# Mutating an antibody Fv against a bacterial YciI family protein

The target is a bacterial YciI family protein: MNWYLLRLTAGRPDFAYTMTEAEQAVMGRHSAYWRGHLDEGTALIFSPVADPAGAWGLCIVQAVDAQAAAALTDADPAVVEGVGSYQVLQLFSPVLR

The starting Fv, with its heavy chain (HC) and light chain (LC) each numbered sequentially, is: VH: QVQLQESGPGLVKPSETLSLTCTVSGFSVTSAFLHWVRQAPGKGLEWLGVIWGGEDTVYNTPFTSRLTISVDTSKNQFSLKLSSVTAADTAVYYCARNIEGYFDHWGQGTLVTVSS VL: EIVLTQSPDFQSVTPKEKVTITCRASQSVGNHLHWYQQKPDQSPKLLIKHASTLVSGIPSRFSGSGSGTDFTLTINSLEAEDAATYYCQQFSKMQLTFGQGTKLEIK

A model of the two together, with the target as the first chain:
């Protein structure tokens, strides 16, 4: 089992502040999706990041390989509905509690 | 029809926790950006924080240590808790929905007085 | 933090006059600047969204202009019912701010 950083970015830099009603509904389902993985232990942490260059979404997951981590991102409603995309980055030497 | 309605005690003692609930109808509490805004008597509007997706929160910086916003999906409600209140927290409290960066619907507001 | 500074803080106005209220942002907000009217003991009411888009049901005597850091709300022929406090508002960097307000009273 390896650890992966999943970075969600929207298709526009001001997305977090300008969401339409439909986009907010998608992001509600997105939050529920990752809450499910948090509750079952697949995800360690799920949070927006207050980056000065623009907010983005952080998720840290455990997966057997990068393909399995990418499959988790492909199932995210934000990806399915086309409002965002992921970078998948392996944590090289994670130190955990 | 979209509606928001604040409820809770109108009087809170200093050092205690102010607790308010907003009941929403016409949409799911988990599918919109939902905010608390307050207004001290004779003063301007002050943003307190936002919740979205049922659990994601951002609080205005002065309130990060005292403020909690949470959701009860079974009642279609979201709530505000402000701990360690003083007279400076006396205000009308509004819940409001933000769409596309602006507030399209507001509750009627509820006055909370912090007094011994 | 993006600070919104309105001018003037207060203005005593005569019906049928043109009234101009300004809002200046400490950093660019693009067109993501919105205007509200608030009458005593009422919730704020959205007038203008995205700097210049008049909200459905708002009288055409209201208009908004500007982009970036400098914004203006205009009432072209003031009516007595327009006596209220006006606020500008922005939402960016996961922080939302209001201007300090501009109170209009009828002479």
């Amino acid at each position: 089992m390896n650890w992966y950083l999943l970075r969600l970015t929207a298709g526009r830099p001001d997305f977090a502040y300008t969401m339409t009603e439909a986009e907010q509904a998608v992001m509600g389902r997105h939050s529920a999706y990752w809450r499910g993985h948090l509750d079952e232990g697949t995800a360690l942490i799920f949070s927006p990041v207050a980056d000065p260059a623009g907010a983005w979404g952080l998720c840290i997951v455990q997966a057997v390989d990068a393909q399995a981590a990418a499959a988790l991102t492909d199932a995210d409603p934000a990806v399915v509905e086309g409002v965002g995309s992921y970078q998948v980055l392996q944590l090289f030497s994670p130190v955990l509690r | 029809q979209v509606q928001l309605q604040e409820s809770g005690p109108g009087l809170v003692k200093p050092s205690e926790t102010l607790s308010l609930t907003c009941t929403v109808s016409g949409f799911s509490v988990t599918s919109a950006f939902l905010h608390w805004v307050r207004q001290a008597p004779g003063k301007g509007l002050e943003w307190l924080g936002v919740i979205w997706g049922g659990e994601d929160t951002v609080y205005n910086t002065p309130f990060t240590s005292r403020l909690t916003i949470s959701v009860d999906t079974s009642k279609n409600q979201f709530s505000l808790k402000l701990s360690s209140v003083t007279a400076a927290d006396t205000a009308v409290y509004y819940c409001a929905r933000n769409i596309e960066g602006y507030f399209d619907h507001w509750g009627q507001g509820t006055l909370v007085t912090v007094s011994s | 933090e993006i600070v919104l500074t309105q001018s003037p803080d207060f203005q005593s106005v005569t019906p049928k006059e043109k009234v101009t209220i300004t809002c200046r942002a400490s950093q660019s907000v693009g067109n993501h600047l919105h205007w509200y009217q608030q009458k005593p003991d009422q919730s704020p009411k959205l007038l203008i969204k995205h700097a210049s888009t008049l909200v459905s049901g708002i009288p055409s005597r209201f208009s908004g202009s500007g982009s970036g850091t400098d914004f203006t709300l205009t009432i072209n022929s003031l009516e007595a019912e327009d006596a209220a406090t006006y606020y500008c508002q922005q939402f960016s960097k996961m922080q939302l701010t209001f201007g300090q307000g501009t109170k209009l009273e009828i002479k």

All structures and binding outcomes here are computed, not measured.

## HC W52V

HC W52, in CDR-H2, rests against the target's P48. Can a much smaller valine replace it without loss of affinity?

Yes, predicted affinity is about unchanged, and the starting design remains the current lead. Valine makes no lasting contact, but HC D56 gives up its hydrogen bond to target S31 and settles against P48, which may compensate.

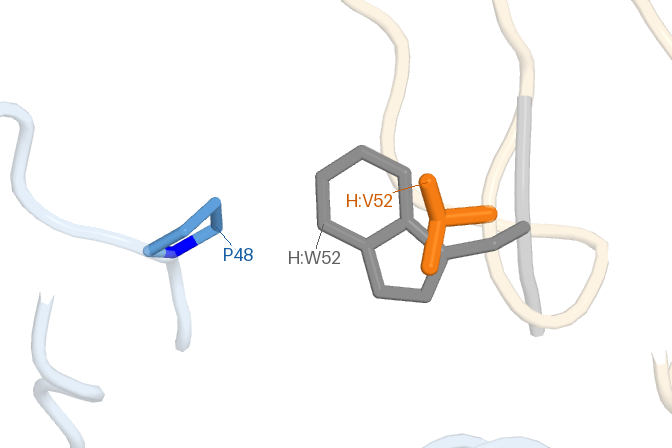
HC W52V is shown beside target P48, with the old side chain gray, the new one orange and the target's residues blue. Each close-up shows one of several predicted models, with close polar atoms joined by dashes; a bond that most other predictions lack is treated as absent in the text.

## HC E100D

In CDR-H3, HC E100 lies against target T20 and hydrogen-bonds to target M19, backbone to backbone. Does an aspartate variant hold on more tightly?

Seemingly not; its predicted grip loosens greatly, and the mutation is dropped. The complex can no longer be modelled reliably. Since aspartate keeps the charge but is one methylene shorter, reach may matter here.

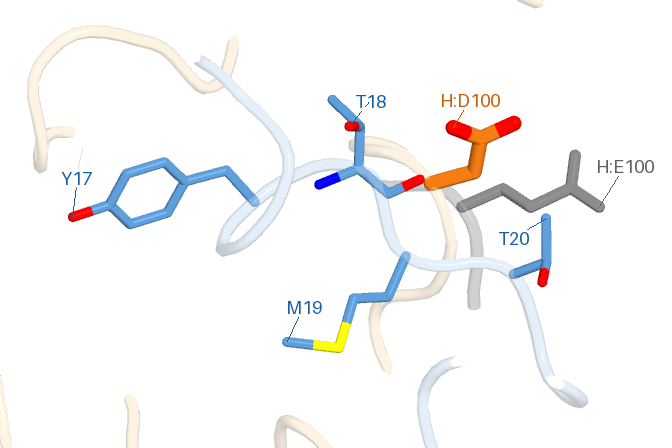
HC E100D is shown with target Y17, T18, M19 and T20.

## HC T30Y

HC T30, in CDR-H1, only grazes target G28. How would you characterise the impact of a tyrosine on the bound state?

The modelled bound state is about as stable as before, so the current lead stays. The ring covers target G28 and A32, while HC D56 loses its hydrogen bond to target S31. The gain and loss may cancel.

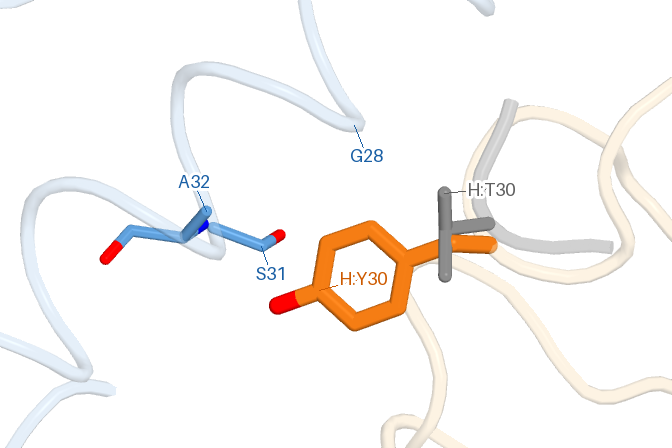
HC T30Y is shown with target G28, S31 and A32.

## HC A32S

HC A32, in the same loop, scarcely reaches target Q24. What is the binding outcome of changing it to serine?

No meaningful shift is predicted, and alanine stays. Serine also just brushes Q24, so its added hydroxyl apparently finds no useful partner on the target.

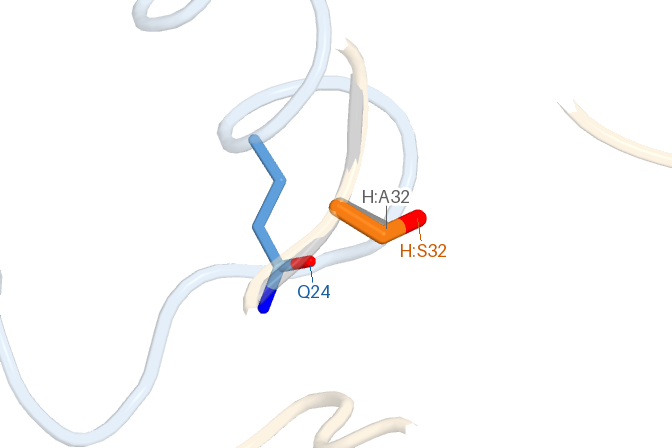
HC A32S is shown beside target Q24.

## HC R97Y

HC R97, at the base of CDR-H3, forms a salt bridge with target E21. In your view, does tyrosine make the antibody stick better?

No, predicted binding is far worse, and arginine is kept. No dependable bound arrangement emerges. A neutral ring cannot supply the positive charge that pairs with E21, which is the likely cause.

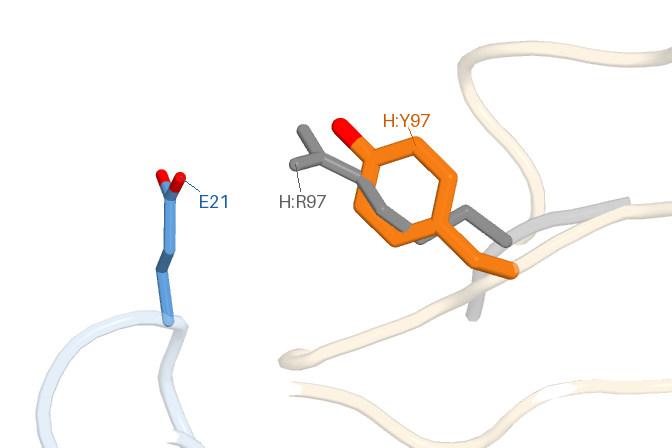
HC R97Y is laid onto the earlier design's pose, beside target E21.

## LC K93Q

LC K93, in CDR-L3, makes a backbone hydrogen bond with target Y17. Is glutamine tolerated without loss of affinity?

Yes, computed affinity stays similar, and the current lead is unchanged. Glutamine only skims Y17, suggesting that neither that bond nor the lysine's charge contributes much.

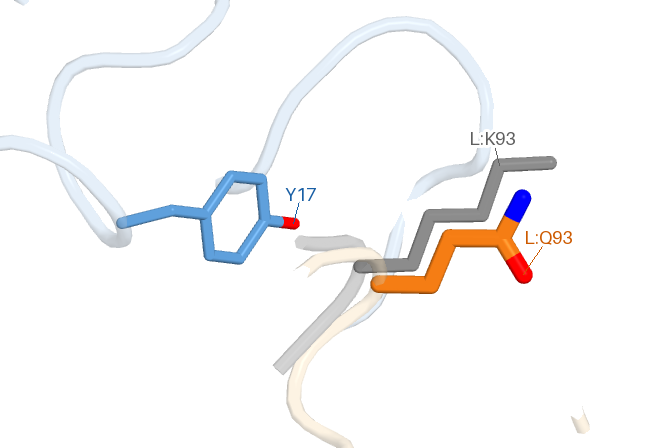
LC K93Q is shown beside target Y17.

## HC N98G

HC N98, in CDR-H3, is linked to target Q24 by a backbone hydrogen bond. Does the glycine variant hold the target more tightly?

Seemingly not; its modelled hold is much weaker, and asparagine stays. The variant's placement on the target is uncertain. Glycine can still make backbone bonds, but its flexibility and missing side chain may unsettle the loop that presents them.

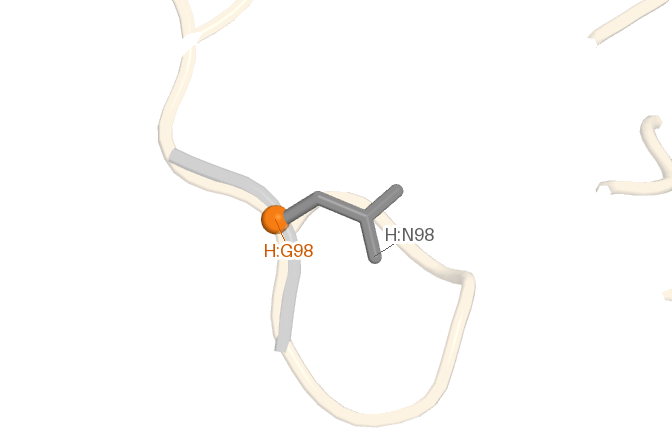
HC N98G is shown with no target residue close enough to be drawn.

## LC S92T

LC S92, in CDR-L3, sits against target Y17. What does threonine, with its extra methyl group, do to the bound state?

Predicted stability is essentially unaltered, and the mutation is not carried forward. Contact with Y17 becomes marginal, so close packing at this position seems dispensable.

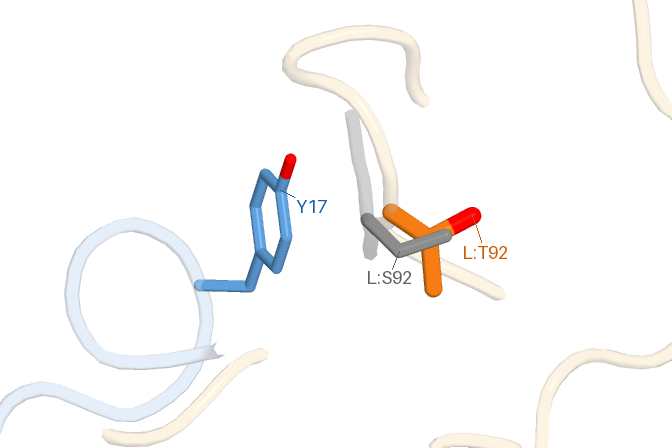
LC S92T is shown beside target Y17.

## LC S92V

This round replaces the same LC S92, against target Y17, with valine. What happens to binding?

A reduction is predicted, so serine stays. There is no trustworthy model of the contacts. Valine resembles the tolerated threonine in shape but lacks its hydroxyl, which suggests that this position benefits from a polar group.

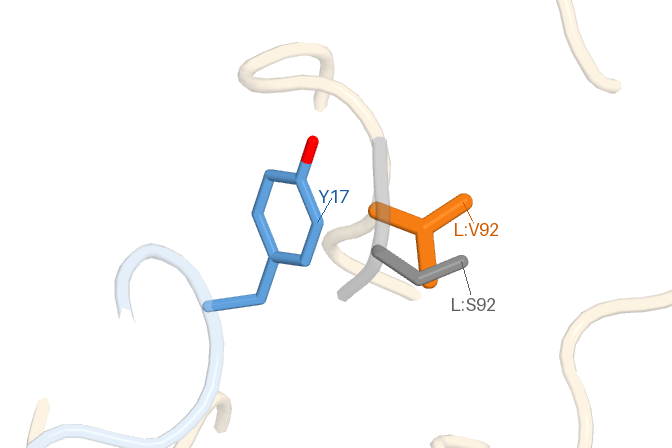
LC S92V is shown beside target Y17.

## HC E100W

Return to HC E100, with its backbone bond to target M19 and its contact with target T20. Would a broad tryptophan make the antibody stick better?

No, computed binding falls sharply, and the current lead stands. The prediction settles on no clear complex. The bulky ring may fit poorly along this target loop, and losing the charge may add to the cost.

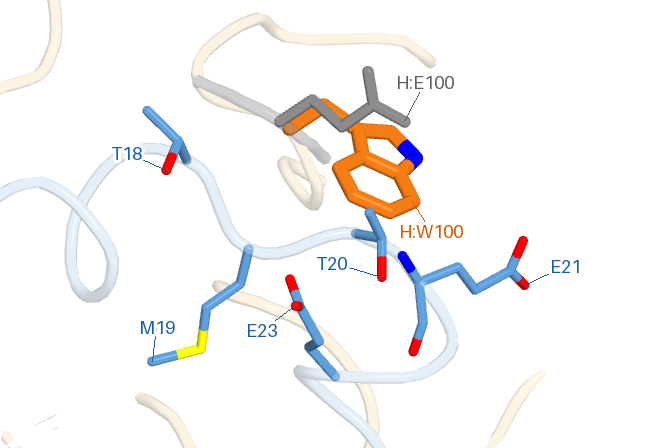
HC E100W is laid onto the earlier design's pose, with target T18, M19, T20, E21 and E23.

## LC F91E

LC F91, in CDR-L3, presses against target Y17. Can glutamate take its place without costing affinity?

No, much of the predicted affinity is lost, and phenylalanine is retained. The variant cannot be placed with confidence. Replacing an aromatic ring with a carboxylate probably removes packing and puts a charge where water has limited access.

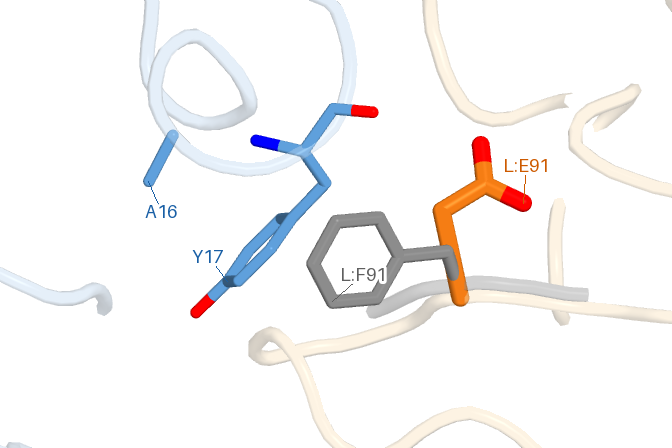
LC F91E is laid onto the earlier design's pose, with target A16 and Y17.

## HC I99L

HC I99, in CDR-H3, leans on target E21. Does its isomer leucine give a tighter hold?

Seemingly not; the predicted hold is far looser, and isoleucine stays. No reliable complex is available to explain why. Moving the branch one carbon away from the backbone may disturb a close fit or the loop's shape.

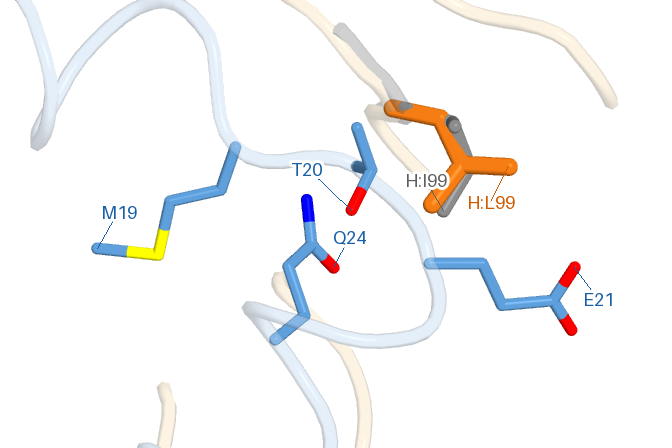
HC I99L is shown with target M19, T20, E21 and Q24.

## HC G53F

HC G53, in CDR-H2, makes only glancing contact with target G28 and S31. How does phenylalanine affect the bound state?

The modelled bound state is greatly stabilised, and this variant becomes the current lead. The ring nestles against target M19, Q24, M27 and G28. Because G28 has no side chain, it probably leaves a hollow on the helix where the ring can meet the nonpolar methionines. That apparently outweighs losing HC S31's contact with target A25 and HC D56's hydrogen bond to target S31.

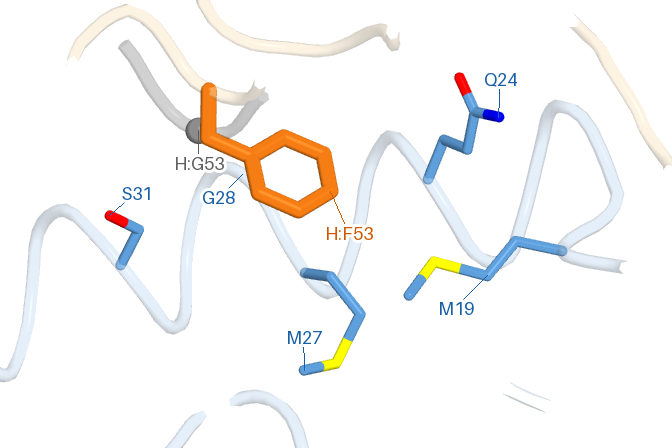
HC G53F is shown with target M19, Q24, M27, G28 and S31.

## HC I99V

In the current lead, HC I99 touches target T20 and E21. Is trimming it to valine tolerated?

Yes, expected affinity is about the same, though the mutation is not adopted. Valine keeps those contacts. HC D56 gains contact with target P48, LC S92 with target Y17 and LC M94 with target A16, while HC G101 loses its backbone bond to Y17. Unlike leucine, valine shares isoleucine's beta branch, which may be what counts, although leucine was tried without HC F53.

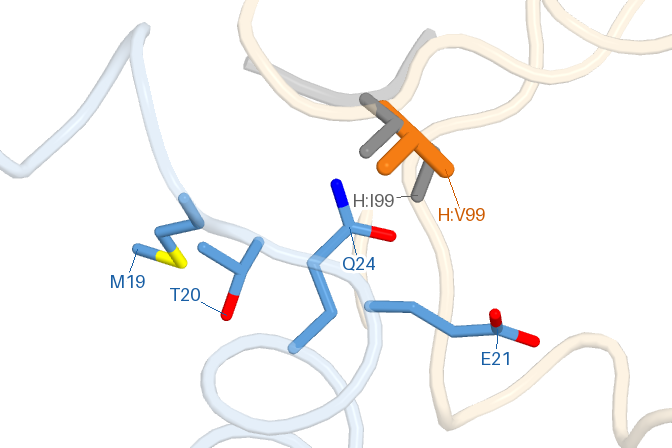
HC I99V is shown with target M19, T20, E21 and Q24.

## HC F53T

HC F53 spans target M19, Q24, M27 and G28. What is the binding outcome of putting threonine there?

Predicted binding drops, so phenylalanine stays. Threonine touches target M27, G28 and S31, with a backbone hydrogen bond to the last, and HC S31 regains target A25. But it no longer reaches M19 or Q24, and HC G101 loses its backbone bond to target Y17. The new polar contact seems a poor substitute for the ring's broad surface.

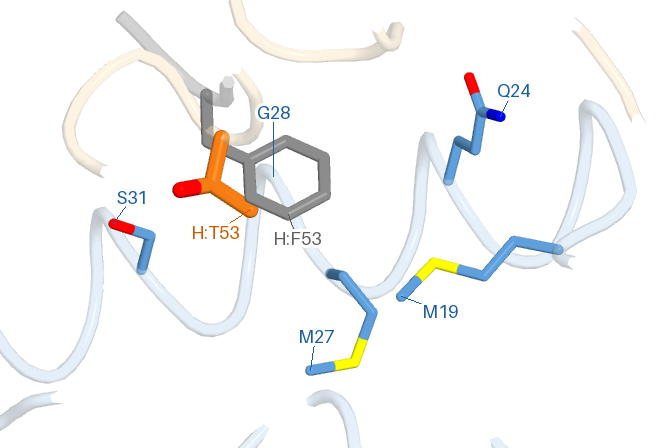
HC F53T is shown with target M19, Q24, M27, G28 and S31.

## HC E100L

HC E100 still pairs with the backbone of target M19 and touches target T20. Do you expect leucine to make the antibody stick better?

It makes predicted binding far worse and is set aside. Leucine keeps those interactions, HC D56 gains target P48 and LC S92 gains target Y17. HC G101 loses its backbone bond to Y17, but so it does in the tolerated HC I99V. The contacts therefore do not explain the drop; glutamate's charge may matter.

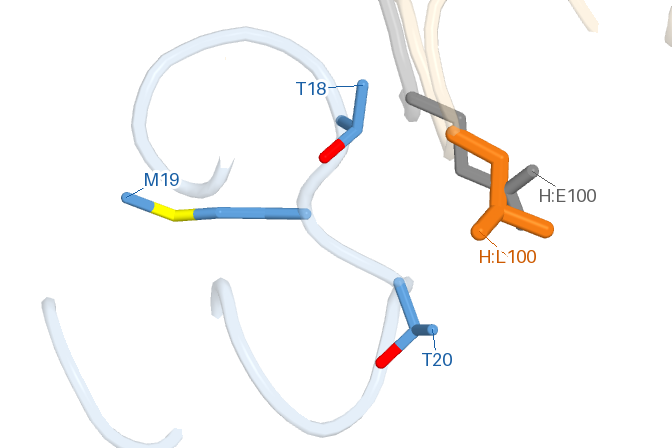
HC E100L is shown with target T18, M19 and T20.

## HC E100I

Now isoleucine replaces HC E100 alongside target M19 and T20. Is affinity preserved?

No, a large loss is predicted, with no well-defined complex, and glutamate stays. Since aspartate, tryptophan and leucine also fare badly, the position seems to need glutamate's length and charge together.

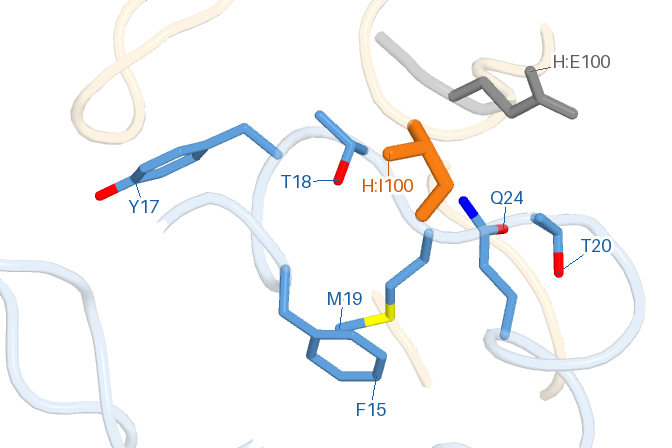
HC E100I is laid onto the earlier design's pose, with target F15, Y17, T18, M19, T20 and Q24.

## HC D56F

In the current lead, HC D56 of CDR-H2 has no persistent contact with the target. Does a phenylalanine variant hold on more tightly?

Seemingly yes; its predicted grip is far tighter, and it becomes the current lead. The ring lies along the target strand at F46, S47 and P48, a largely nonpolar stretch that probably suits it better than a carboxylate. HC F33 also gains contact with target A16, and HC W52 with target A16 and Y17, while LC M94 leaves Y17.

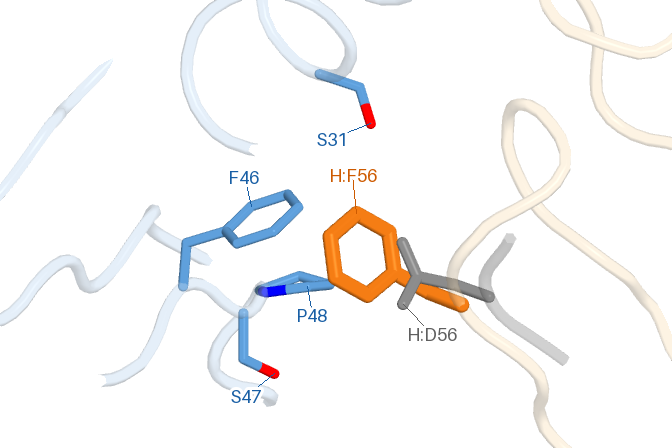
HC D56F is shown with target S31, F46, S47 and P48.

## HC G53F with HC D56F

The best design overall carries HC G53F and HC D56F. Its interface is modelled with confidence, and it is predicted to bind far better than the starting Fv.

Its sequence is: VH: QVQLQESGPGLVKPSETLSLTCTVSGFSVTSAFLHWVRQAPGKGLEWLGVIWFGEFTVYNTPFTSRLTISVDTSKNQFSLKLSSVTAADTAVYYCARNIEGYFDHWGQGTLVTVSS VL: EIVLTQSPDFQSVTPKEKVTITCRASQSVGNHLHWYQQKPDQSPKLLIKHASTLVSGIPSRFSGSGSGTDFTLTINSLEAEDAATYYCQQFSKMQLTFGQGTKLEIK

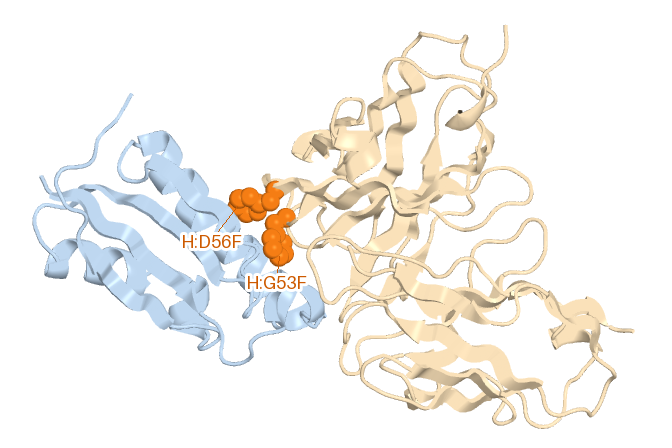
The whole final complex is shown with the target pale blue, the binder pale orange and the side chains from HC G53F and HC D56F as orange spheres.

So what does this target want from a binder? The predictions favor aromatic rings in CDR-H2, with HC F53 against target M19, Q24, M27 and G28, and HC F56 along target F46 to P48.

They also favor preserving CDR-H3: a positive HC R97 facing target E21, HC N98 by target Q24, a beta-branched isoleucine or valine at HC 99, and glutamate at HC 100 beside target M19 and T20. Near target Y17, they prefer an aromatic LC F91 and a small hydroxyl-bearing residue at LC 92. HC 30, HC 32, HC 52 and LC 93 accept the mutations tried in the starting design, without predicted gain.

The changes to avoid, on these predictions, are removing the charge at HC 97, introducing glycine at HC 98 or leucine at HC 99, shortening HC E100 or making it nonpolar, taking the hydroxyl from LC 92, and trading the rings at HC 53 or LC 91 for polar side chains.